Target, an Htaa domain-containing protein from Agromyces rhizosphaerae (possibly a single domain of it): MTDAASHARAVEVDAFAVWSVKSSFRRYVASLADGVCAVSDDVRVLDPHGFLLRGRFHGTRAAFTWTAPSSVRFEGHGGLLAVELRALRLEVGPDSGALSVAAADGGPGRIPFAHAAIGARSGATFRIDLALTAGGAGLFADNYPVGAPLDPMHLMVEP

Starting design, an 85-residue minibinder: MSERERAEALIRDFRRLLREARRLLREVEASGDSARARANRDELEDLISFSRWDIEIARKRGPAGQAYLRALRRWFDEVRRRVER

The site combines a target helix carrying S24, F25, Y28 and S31 with loops around H77 and N143. The binder meets it with helices 2 and 3. Each design adds mutations to the template, the best design so far. All structures and outcomes are computed, and none has been confirmed by experiment.

Q: What does E78L do in binder helix 3?

A: It is expected to reduce affinity. E78 forms a salt bridge with target R27, which leucine cannot do. That loss may be the cause, though the variant has no reliable modelled placement.

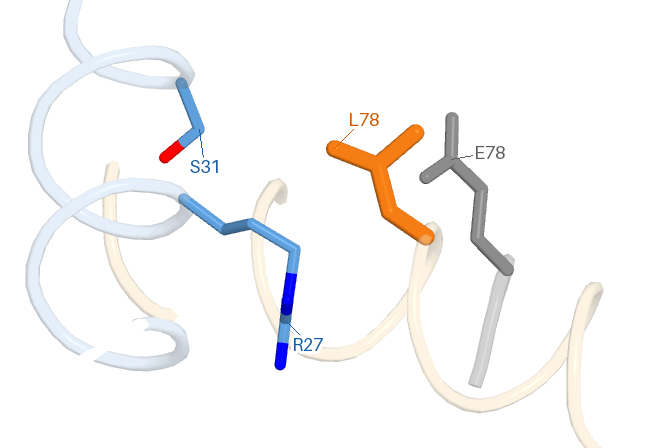
E78L beside target R27 and S31, with the old side chain gray, the new one orange and target residues blue. Only one of the repeated predictions is pictured each time, with dashes for its possible hydrogen bonds; only those that persist from model to model count as bonds in the text.

Q: How do D54G and A71M fare together?

A: Predicted binding is reduced, and the pose becomes uncertain. Glycine gives up the hydrogen bonds from helix 2 residue D54 to target Y28 and H77, while methionine adds bulk where A71 of helix 3 grazes target S31. Either could be responsible.

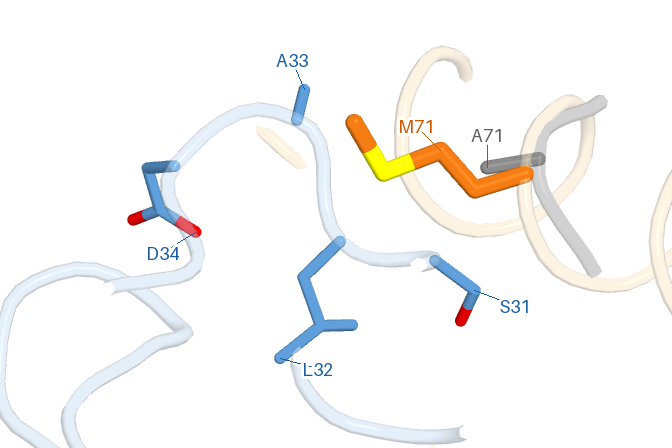
A71M laid onto the earlier design's pose, near target S31, L32, A33 and D34.

Q: What happens with I57A in helix 2?

A: The modelled interaction gets much stronger, and this design becomes the template. I57 rests against target H77 and L80, whereas alanine only brushes H77. Binder R61 gains a hydrogen bond to H77, so the smaller side chain may let this loop settle better against the helix.

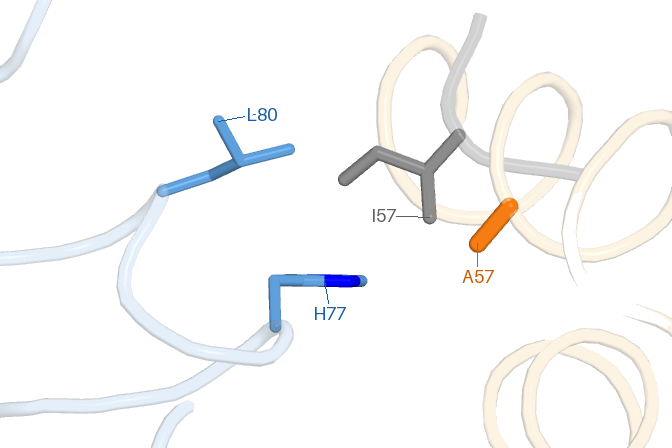
I57A with target H77 and L80.

Q: What is the effect of S49A in helix 2?

A: The design is predicted to bind far worse and cannot be placed with confidence. Alanine lacks the hydroxyl that bonds to the backbone of target N143, which suggests that this template depends on that bond.

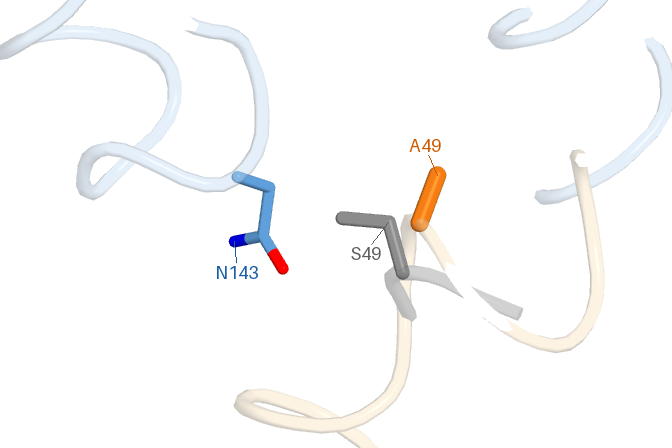
S49A beside target N143.

Q: How does D54N compare with the template?

A: Predicted binding is greatly reduced, with no dependable pose. Asparagine keeps the size of aspartate but drops its charge, which may weaken the hydrogen bonds to target Y28 and H77 in this setting.

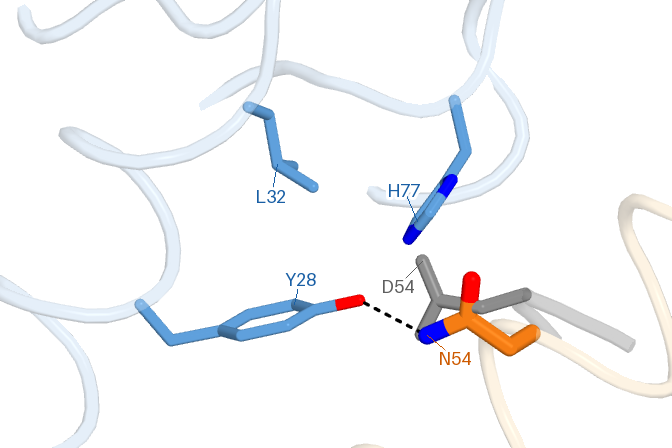
D54N with target Y28, L32 and H77.

Q: What follows from A71V?

A: It is expected to reduce affinity sharply. A71 makes only slight contact with target S31, and a branched side chain may crowd that spot, but the variant's placement is too uncertain to show this.

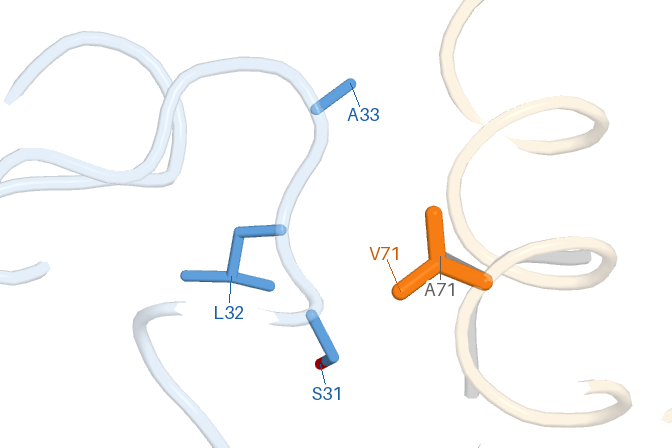
A71V laid onto the earlier design's pose, near target S31, L32 and A33.

Q: What about R61K in helix 2?

A: The modelled interaction gets much weaker, leaving no trustworthy pose. R61 lies against target H77 and hydrogen-bonds to its backbone and side chain. Lysine keeps the charge but probably cannot reproduce the bonding of arginine's broad guanidinium group.

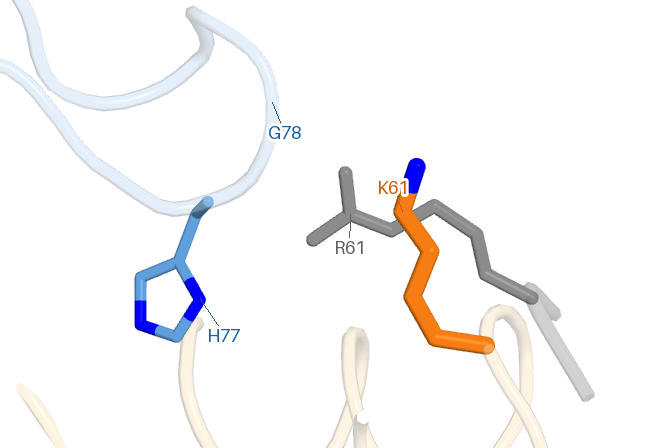
R61K with target H77 and G78.

Q: How does Y68Q in helix 3 turn out?

A: Predicted binding is improved, and the mutation joins I57A in the template. Tyrosine contacts target L32, D34 and H77, with a hydrogen bond to D34. The slimmer glutamine keeps L32 and bonds to target S31 instead. Binder R61 trades its bond to the H77 side chain for a salt bridge with D34, perhaps using room the ring has vacated.

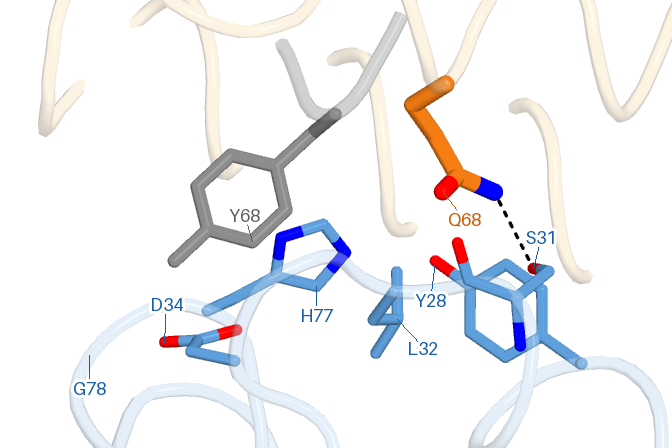
Y68Q among target Y28, S31, L32, D34, H77 and G78.

Q: What do S49A and D54N do together on this template?

A: They are expected to enhance affinity greatly, and both are carried forward. S49 by now only skims target N143 and Y144, so alanine has no hydrogen bond to lose, and it nestles against both. N54 keeps the bond to target Y28 but not to H77. Binder D42 and E45 gain contacts with target P149 and P145 respectively, and binder R52 bonds to N143, while the R61 salt bridge is lost.

Helix 2 may therefore sit better along the N143 loop. Each mutation alone is strongly unfavorable on the previous template, so the reversal could come from their pairing, from Y68Q, or from both.

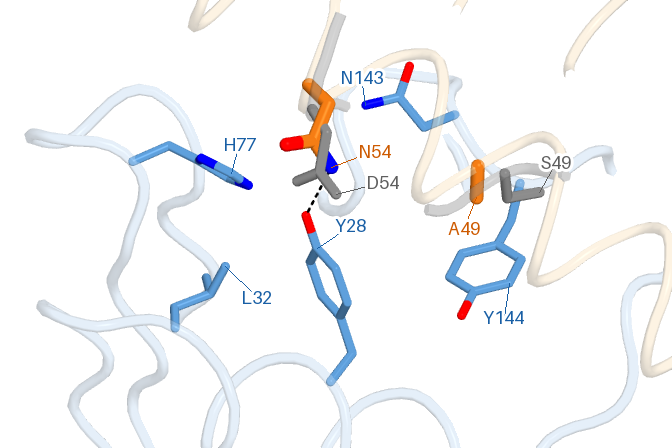
D54N and S49A with target Y28, L32, H77, N143 and Y144.

Q: What comes of E56V with A57Q in helix 2?

A: The design is predicted to bind much worse, and its pose is unresolved. In the template, E56 leans on target L80 and A57 on target H77. Renewed bulk at 57 is a plausible cause, consistent with I57A, but cannot be separated from E56V.

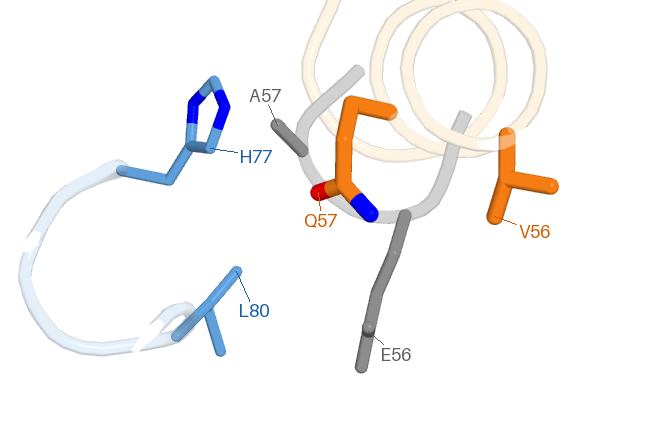
A57Q and E56V beside target H77 and L80.

Q: How do N54L and R61L fare?

A: Predicted binding is sharply reduced. N54 hydrogen-bonds to target Y28 and R61 now to the backbone of target G78. Leucine side chains can make neither bond, and L54 only grazes Y28 and H77, as L61 does H77. Contacts with target P145 and P149 also disappear, suggesting that one or both polar residues help position the helix.

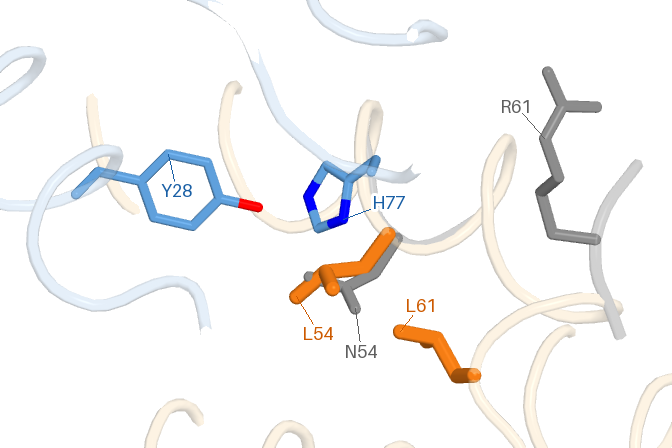
R61L and N54L near target Y28 and H77, with the old binder laid onto the new pose.

Q: What happens with F50I in helix 2 plus Q68D?

A: The modelled interaction gets far weaker. F50 sits against the rings of target F25 and Y28, while isoleucine reaches only Y28. The shorter, charged D68 loses glutamine's bonds to target S31 and finds no stable partner. Both losses may contribute.

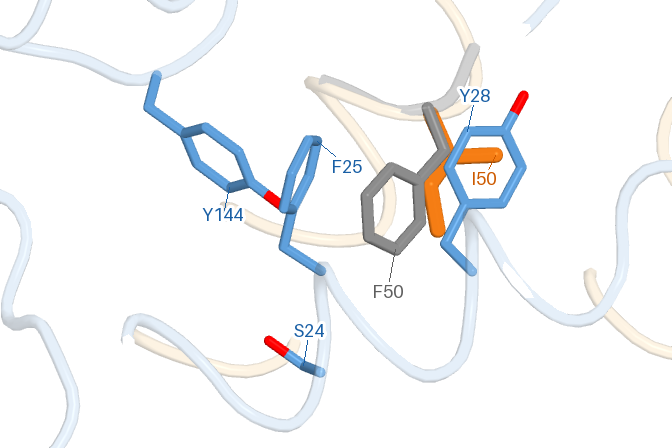
F50I with target S24, F25, Y28 and Y144.

Q: And D46K with F50V, both in helix 2?

A: This pair is expected to reduce affinity greatly, and the binder adopts a different pose. D46 hydrogen-bonds to target S24 and Y144, whereas K46 bonds to target S20 and contacts V18 and H49. V50 leaves F25 and Y28 and scarcely reaches target V18 and L46. The charge reversal, the missing ring or both probably unseat the helix.

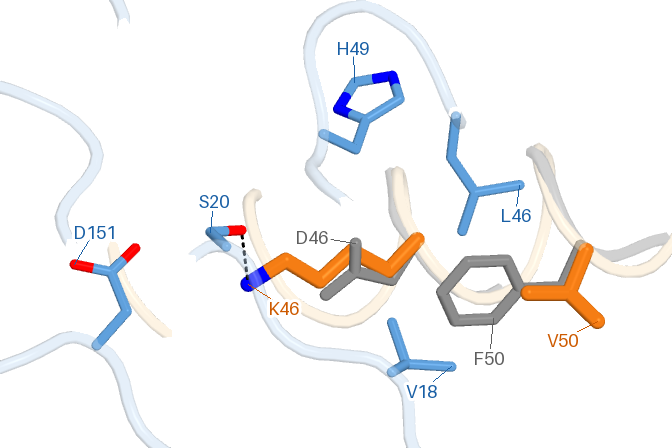
D46K and F50V near target V18, S20, L46, H49 and D151, with the old binder laid onto the new pose.

Q: What does R52H in helix 2 do alongside Q68L?

A: The design is predicted to bind far worse, with no reliable placement. R52 hydrogen-bonds to target N143 and the backbone of D142, which histidine may be too short to reach. Leucine cannot replace the bonds from Q68 to target S31. Neither mutation is tested alone.

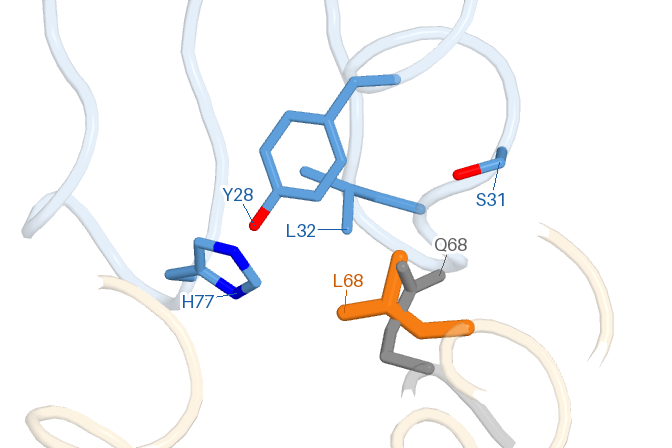
Q68L with target Y28, S31, L32 and H77.

Q: What is the effect of N54T?

A: Predicted binding is greatly reduced. Threonine still hydrogen-bonds to target Y28, so the local contact does not explain the drop. Binder D42 and E45 lose the target prolines and binder W53 loses target H77, hinting that the branched side chain shifts the helix.

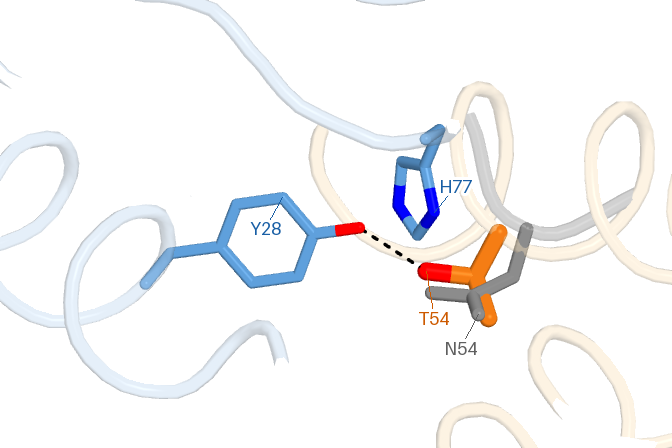
N54T beside target Y28 and H77.

The best design overall carries S49A, D54N, I57A and Y68Q. It has a confidently modelled interface and is predicted to bind far better than the start.

Its sequence: MSERERAEALIRDFRRLLREARRLLREVEASGDSARARANRDELEDLIAFSRWNIEAARKRGPAGQAQLRALRRWFDEVRRRVER

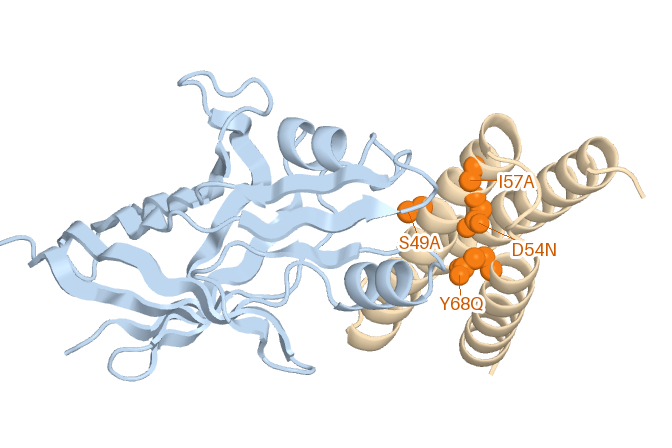
The final complex, with the target pale blue, the binder pale orange and side chains that differ from the start as orange spheres.

Against this target, the predictions favor a helix with an aromatic center: binder F50 against target F25 and Y28, and binder W53, never varied here, among target F25, H77, L81, F140, N143 and Y144. Hydrogen bonds surround it, from binder D46 to target S24 and Y144, R52 to D142 and N143, R61 to G78, and Q68 on helix 3 to S31. Support for several of these comes only from paired mutations. Small side chains are favored at binder positions 57 and 71, while A49 and N54 show a benefit only together, in a template with Q68.

The predictions disfavor bulk at 57 or 71, threonine at 54, and designs that replace the hydrogen-bonding residues at 54, 61 or 68, or the charged E78, with leucine. Keeping a charge, as in R61K, or a hydrogen bond, as in N54T, is not enough to preserve predicted affinity.